The target is hydroxymyristoyl-ACP dehydratase from Pseudomonadota.

Target sequence: MLMTRGALTDLIPHAGTMCLLDGVLSWDRNRIRCIARSHRDPDNPLRHAGRLAALCGVEYASQAMAVHGGLTGGGTRPAAGYLASLRDLACRVERLDDLVDDLIIEAENLTGEGSRVIYAFSVTAAGRELLNGRAAVVIDAGIADLGAA

Starting nanobody, the first template, numbered sequentially: QVQLQESGGGLVQPGGSLRLSCAASGRSDIVLVMGWFRQAPGKGREFVASIMVANGGTDYTDSVKGRFTISRDNAKNTMYLQMNNLKPEDTATYYCARRAQLLNVRNEELYVHWGQGTQVTVSS

The predicted pose of the binder on its target:
């Protein structure tokens, strides 16, 4: 484990139960691999009627992209500015809260154009792909949700 | 590029009802939350209601709970706001908005697609 949850809160604005990730397993300039256990947490803020819908995995991917932006930008977090679009989303399960295995979240920077960066992402558990897709993130220097503190 | 268009606004007496619609056209990116905001003259835009695509979970500002109902029709790619028992303080321009992020649904800064607005006027 390269980073734990405590260190993640220095890179993204999400705190408490709003931080869905538990750590970073590996990263480089183009990709990041994170681990999460919060899908089993009954206090997960994305739960509705006791269930965590599988599409909520997109928020896990969004936070992984934000962490990656913080790591590659040396404290600047352009990728966590905002998620502009989702494409090619494939979802193979209905819910995440009944999975006993940890979630593995992967995100890979495919290309950037101006202030717009494209990531491919996936969420897996025990080698089983739960969802994957592509996200466009708009980079906006100095955005409040990442803070420059 | 997605375009959002609101309709169904108008002039109505106190106690009346209106149903707002928000239709999306153009290239349809995937969104996970849809919402309604409103802005009265001289005031900031405020959150009214939101609905999560994945599970139908809703959130409402306190002043509209029990009177307004947000819903959507996936087949028509349309979101609705049913407004009952309308009051003069509901007078505003109503905007629909959509986003891909799931948390902090009341924060207007995280909504990436906005409609042009429809006027609702509640007056005798």
């Amino acid at each position: 484990m390269l980073m734990t949850r405590g260190a993640l809160t220095d890179l993204i604005p999400h705190a408490g139960t709003m931080c869905l990730l538990d750590g970073v397993l590996s990263w480089d300039r183009n990709r990041i691999r994170c681990i999460a256990r919060s899908h089993r947490d009954p206090d997960n803020p994305l739960r509705h009627a006791g269930r965590l819908a599988a599409l909520c995995g997109v928020e896990y991917a969004s936070q992984a992209m934000a962490v990656h932006g913080g790591l590659t930008g040396g404290g600047t977090r352009p990728a966590a500015g905002y998620l502009a679009s989702l494409r090619d989303l494939a979802c193979r399960v209905e819910r995440l809260d009944d999975l006993v295995d940890d979630l593995i979240i992967e995100a890979e920077n495919l290309t950037g154009e101006g202030s717009r960066v494209i990531y491919a992402f996936s969420v897996t558990a025990a080698g089983r792909e739960l969802l994957n897709g592509r996200a466009a993130v708009v980079i906006d220097a100095g955005i409040a949700d990442l803070g420059a503190a | 590029q997605v375009q959002l268009q609101e309709s169904g606004g108008g002039l109505v007496q106190p106690g009346g009802s209106l149903r707002l619609s928000c239709a999306a056209s153009g290239r349809s990116d995937i969104v996970l939350v849809m919402g309604w905001f409103r802005q009265a003259p001289g005031k900031g835009r405020e959150f009214v209601a939101s609905i999560m695509v994945a599970n139908g979970g809703t959130d409402y500002t306190d002043s509209v709970k029990g009177r307004f109902t947000i819903s959507r029709d996936n087949a028509k790619n349309t979101m609705y706001l049913q407004m009952n028992n309308l009051k003069p303080e509901d007078t505003a321009t109503y905007y629909c908005a959509r986003r891909a992020q799931l948390l902090n649904v009341r924060n207007e800064e995280l909504y990436v697609h906005w409609g042009q607005g429809t006027q609702v006027t509640v007056s005798s």

All structures and binding effects here are computed, not measured.

## Variant 1

Does A100V retain, exceed or fall short of the template's predicted binding?

Result: It exceeds it and becomes the template. In CDR3, Ala100 rests against the target's Leu83 and Leu86. Valine keeps both and adds Ser85, probably because its branched side chain covers more of this strand.

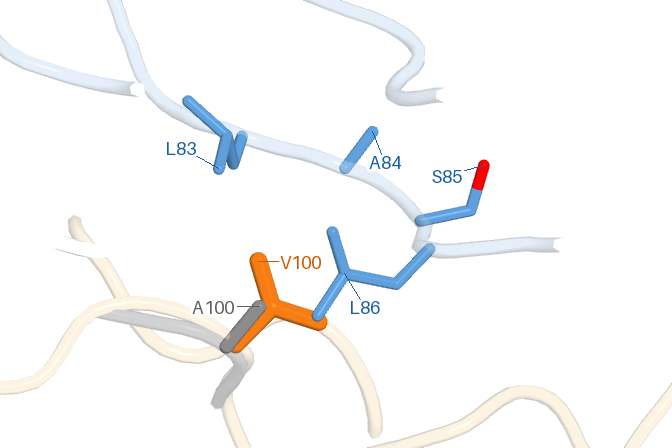
A100V beside target residues Leu83 to Leu86, with the old side chain gray, the new one orange and the target blue. Each close-up shows one of several predicted models, with close polar atoms joined by dashes; the text goes by what most predictions agree on, which may be fewer bonds.

## Variant 2

Is L110V predicted to bind better, worse or equally well?

Result: Better, and it is kept. CDR3's Leu110 only grazes the target's Tyr82 and Ile143. The shorter valine settles against Tyr82, suggesting a closer fit to the ring.

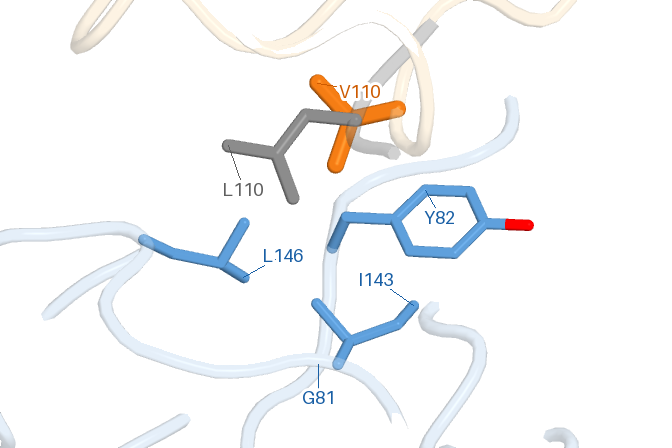
L110V near the target's Tyr82 and Ile143.

## Variant 3

Is M52R predicted to improve on the template?

Result: No, it is a large step backward. CDR2's Met52 merely brushes the target's Leu46, whereas arginine packs against it and hydrogen-bonds to the backbone of Pro45 and Leu46. However, the binder's Gln101 loses its hydrogen bond to the target's Ser62, which may offset those gains.

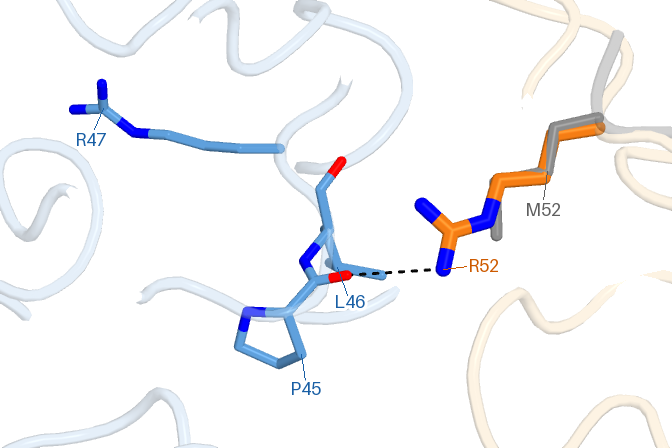
M52R near the target's Pro45 and Leu46.

## Variant 4

Does N55D match, surpass or trail the template's modelled binding?

Result: It trails it. CDR2's Asn55 lies against the target's His48, and aspartate keeps that contact while adding a backbone hydrogen bond. The contacts do not explain the decline.

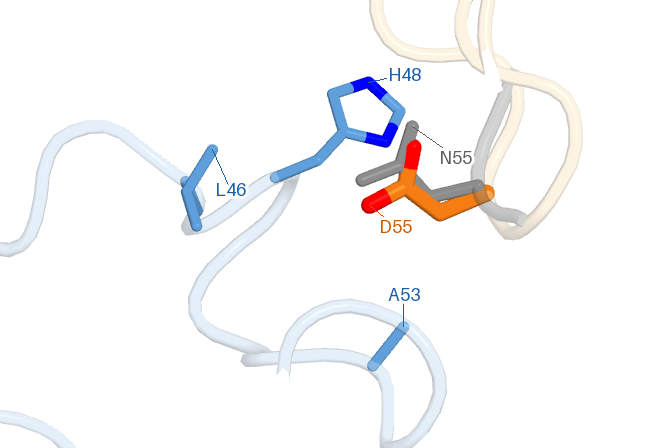
N55D beside the target's His48.

## Variant 5

Should L103S give a better, worse or equivalent predicted binder?

Result: A worse one. CDR3's Leu103 nestles among the target's Met18, Pro45, Leu46 and Glu59. Serine trades this packing for hydrogen bonds to Glu59 and may be too small for the space. The binder's Gln101 also loses its bond to the target's Ser62.

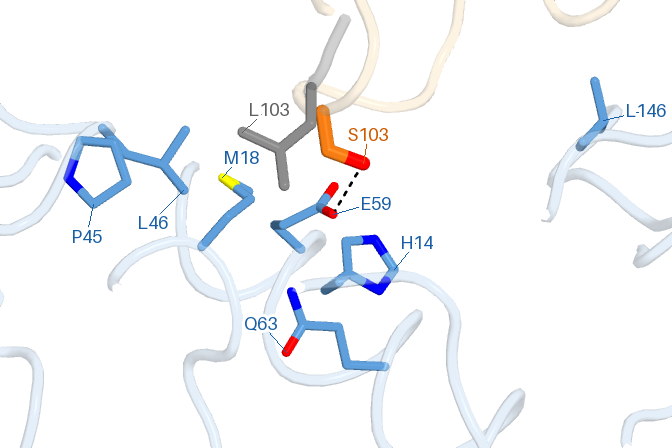
L103S among the target's Met18, Pro45, Leu46 and Glu59.

## Variant 6

Is N55I/Q101F an improvement in the predictions?

Result: No, it is far worse, with no reliable binding pose. In the template, Asn55 touches the target's His48, while CDR3's Gln101 hydrogen-bonds to the target's Glu59, Ser62 and Leu83 backbone. A phenylalanine ring cannot make those bonds, a plausible cause, though neither mutation is tested alone.

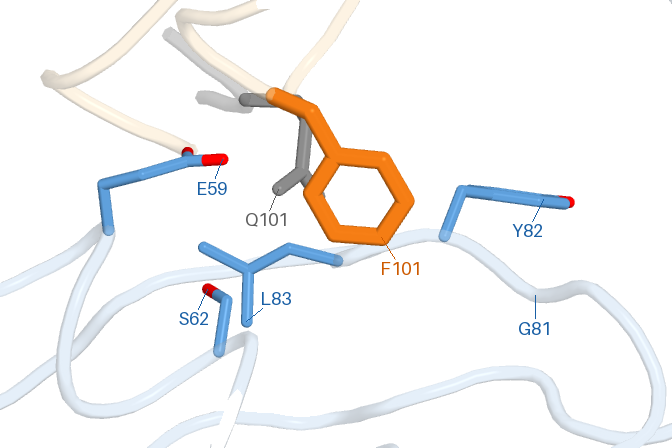
Q101F near the target's Glu59, Ser62 and Leu83.

## Variant 7

Does M52R/A54F/N55D retain, exceed or fall short of the template's computed binding?

Result: It exceeds it, and all three CDR2 mutations carry forward. Ala54 touches only the target's Leu55, whereas phenylalanine spans Ala53, Leu55 and Cys56. Arg52 hydrogen-bonds to the target's Leu46 backbone, and Asp55 gains a backbone bond to its His48. Since M52R and N55D each hurt alone, the ring or the combination probably accounts for the gain.

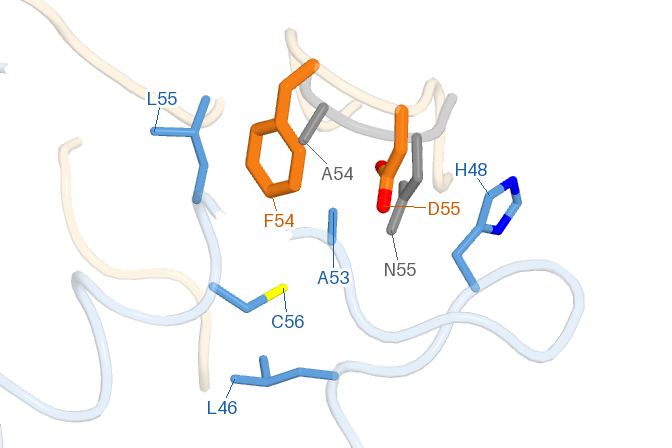
A54F and N55D near the target's His48, Ala53, Leu55 and Cys56.

## Variant 8

Is V110A/V112I expected to bind better, worse or about the same?

Result: Better, and this becomes the template. In CDR3, Ala110 keeps valine's contact with the target's Tyr82, while Ile112 keeps Ala84 but leaves Tyr82. The binder's Glu109 now meets that tyrosine, and Gln101 gains a hydrogen bond to the target's Glu59, although CDR1 loses some strand contacts. The loop may sit better, but neither mutation can be credited separately.

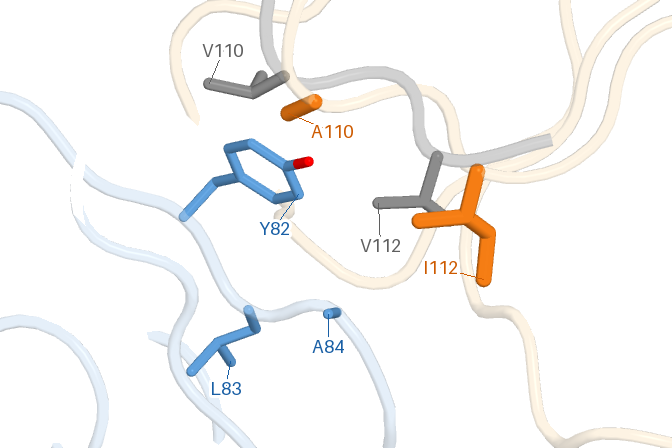
V110A and V112I beside the target's Tyr82 and Ala84.

## Variant 9

Is L102F predicted to be an advance on the template?

Result: No, it is a major setback. CDR3's Leu102 packs against the target's Cys56 and Glu59. Phenylalanine keeps Cys56 and a backbone bond to Glu59, and reaches Leu46 and Leu55. The ring seems to crowd its neighbors, since the binder's Phe54 loses the target's Cys56 and Gln101 loses its bond to Glu59.

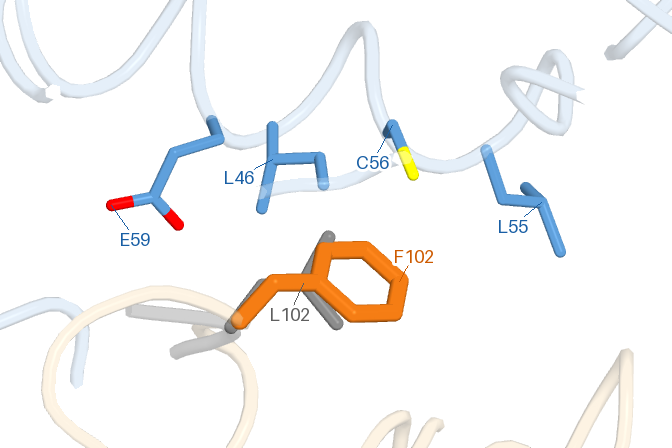
L102F among the target's Leu46, Leu55, Cys56 and Glu59.

## Variant 10

Does L32R match, surpass or trail the template's predicted binding?

Result: It trails far behind and yields no dependable pose. CDR1's Leu32 sits against the target's Val58 and Leu86. This nonpolar patch probably cannot accommodate a long, charged side chain.

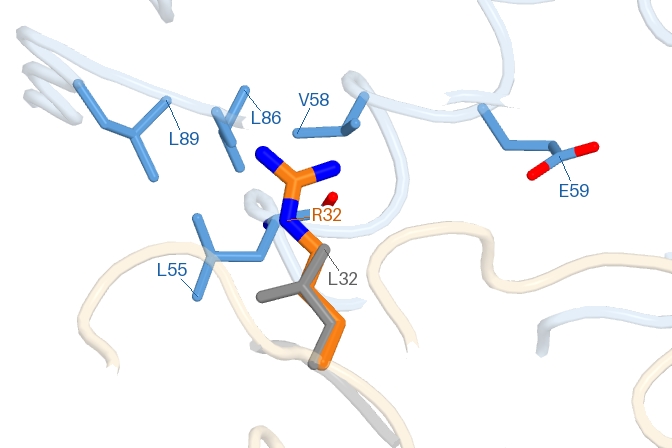
L32R laid onto the template's pose, near the target's Val58 and Leu86.

## Variant 11

Is L103N a better, worse or equivalent binder in the predictions?

Result: Roughly equivalent, so the template stays. Asparagine keeps leucine's packing with the target's Met18 and Glu59 but gives up Pro45 and Leu46, and backbone bonds to Glu59 are lost. A new hydrogen bond to the target's His14 may compensate. Unlike serine, asparagine is close to leucine in size.

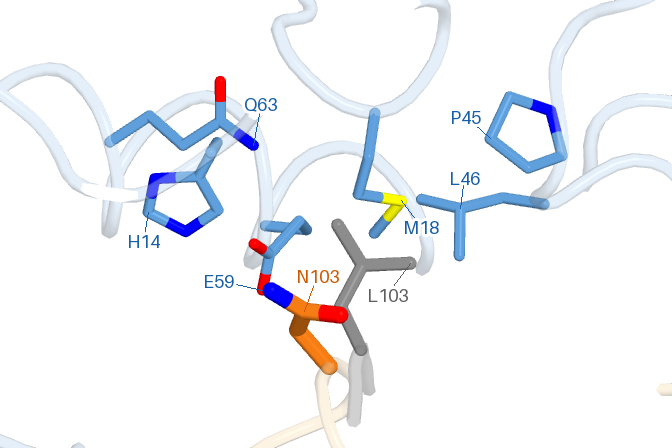
L103N near the target's His14, Met18 and Glu59.

## Variant 12

Is I30L/F54M/D55S predicted to improve on the template?

Result: No, it is much worse. CDR1's Ile30 packs against the target's Leu86 and Leu89, which leucine only skims. Met54 keeps just Leu55 of the ring's three target partners, while Ser55 preserves aspartate's contacts with the target's His48. Looser hydrophobic packing is a likely cause, though the mutations' shares cannot be separated.

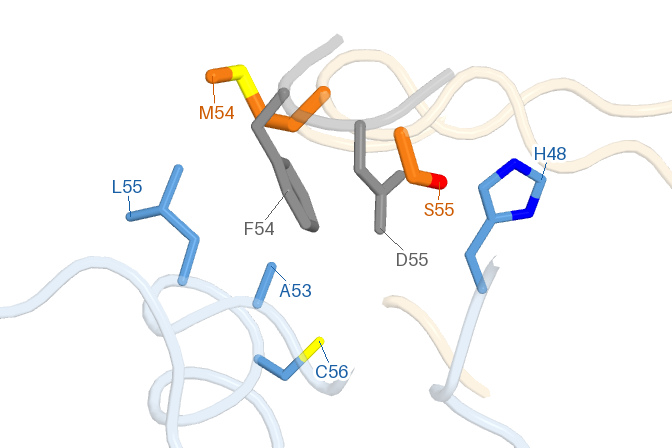
F54M and D55S near the target's His48, Ala53, Leu55 and Cys56.

## Variant 13

Does R52V/I112Y retain, exceed or fall short of the template's modelled binding?

Result: It falls short. Val52 loses arginine's hydrogen bond to the target's Leu46 backbone and finds no stable partner. Tyr112, despite its size, touches only the target's Ala84, as isoleucine does. Either mutation could be responsible.

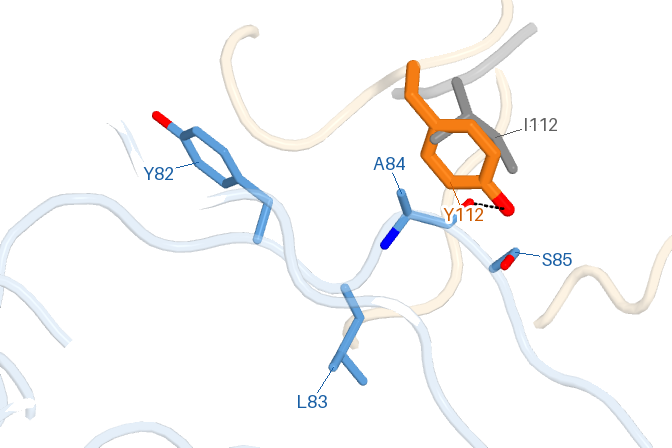
I112Y beside the target's Tyr82 and Ala84.

## Variant 14

Is F54A predicted to bind better, worse or equally well?

Result: Worse. Alanine still touches the target's Leu55 but cannot reach Ala53 or Cys56, and the binder's Gln101 loses its bond to the target's Glu59. This single reversal isolates the ring's value alongside Arg52 and Asp55.

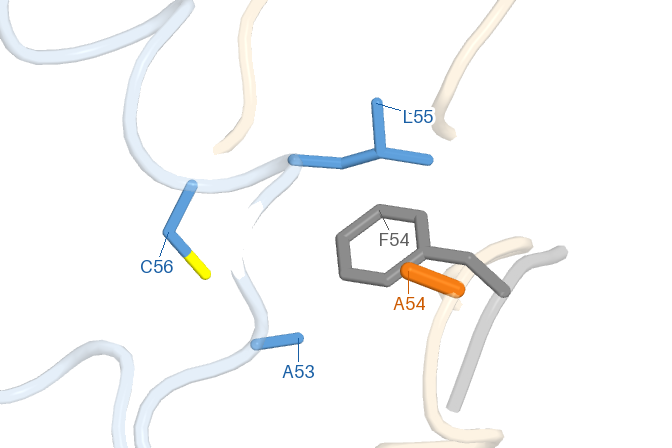
F54A near the target's Ala53, Leu55 and Cys56.

## Variant 15

Is L102Y a predicted improvement on the template?

Result: No, it is a large step backward. Like phenylalanine, tyrosine reaches the target's Leu46 and Leu55 but gives up leucine's packing against Glu59. The binder's Phe54 loses the target's Ala53 and Cys56, and Gln101 again loses its bond to Glu59, reinforcing the inference that a ring here crowds the interface.

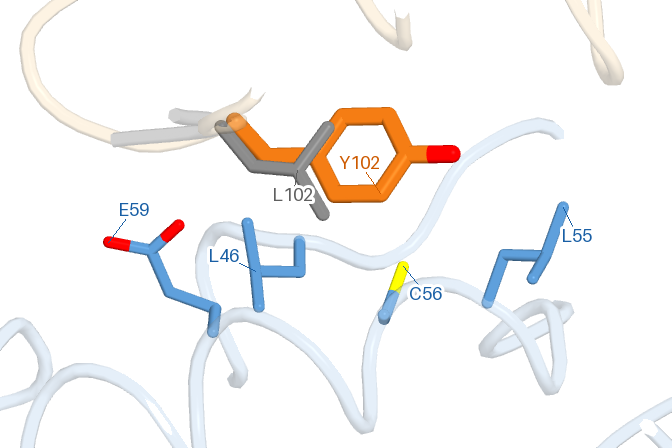
L102Y among the target's Leu46, Leu55, Cys56 and Glu59.

## What the target wants

The best design is variant 8, which carries M52R/A54F/N55D/A100V/L110A/V112I. It has a confidently modelled interface and is predicted to bind far better than the start.

Final sequence: QVQLQESGGGLVQPGGSLRLSCAASGRSDIVLVMGWFRQAPGKGREFVASIRVFDGGTDYTDSVKGRFTISRDNAKNTMYLQMNNLKPEDTATYYCARRVQLLNVRNEEAYIHWGQGTQVTVSS

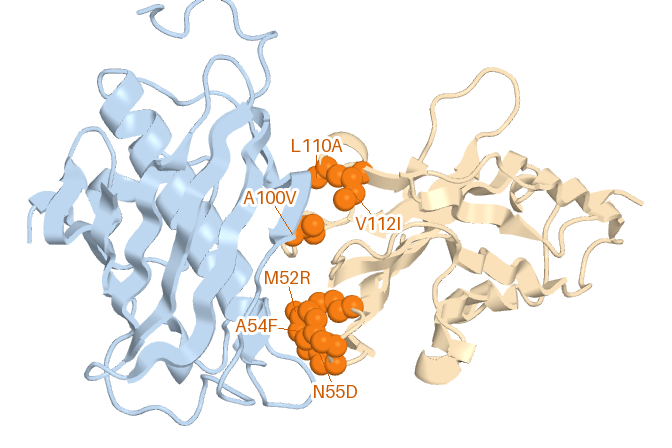
The final complex, with the target pale blue, the binder pale orange and side chains that differ from the start as orange spheres.

The predictions favor closely fitted hydrophobic side chains around a polar anchor. In CDR1, Ile30 and Leu32 cover the target's Val58, Leu86 and Leu89. CDR2 benefits from Phe54 over the target's Ala53, Leu55 and Cys56, with Arg52 and Asp55 favored only in that ring's company.

In CDR3, Gln101 supplies the anchor, hydrogen-bonding to the target's Glu59, Ser62 and Leu83 backbone. The predictions favor valine at binder position 100, leucine at 102, leucine or asparagine at 103, and a small residue at 110 against the target's Tyr82, paired with Ile112 against its Ala84.

They disfavor arginine at binder position 32, rings at 102, shrinking 54 or 103 to a very small side chain, and probably removing the polar group at 101. Extra contacts at one position may bring no predicted gain when neighboring residues lose theirs.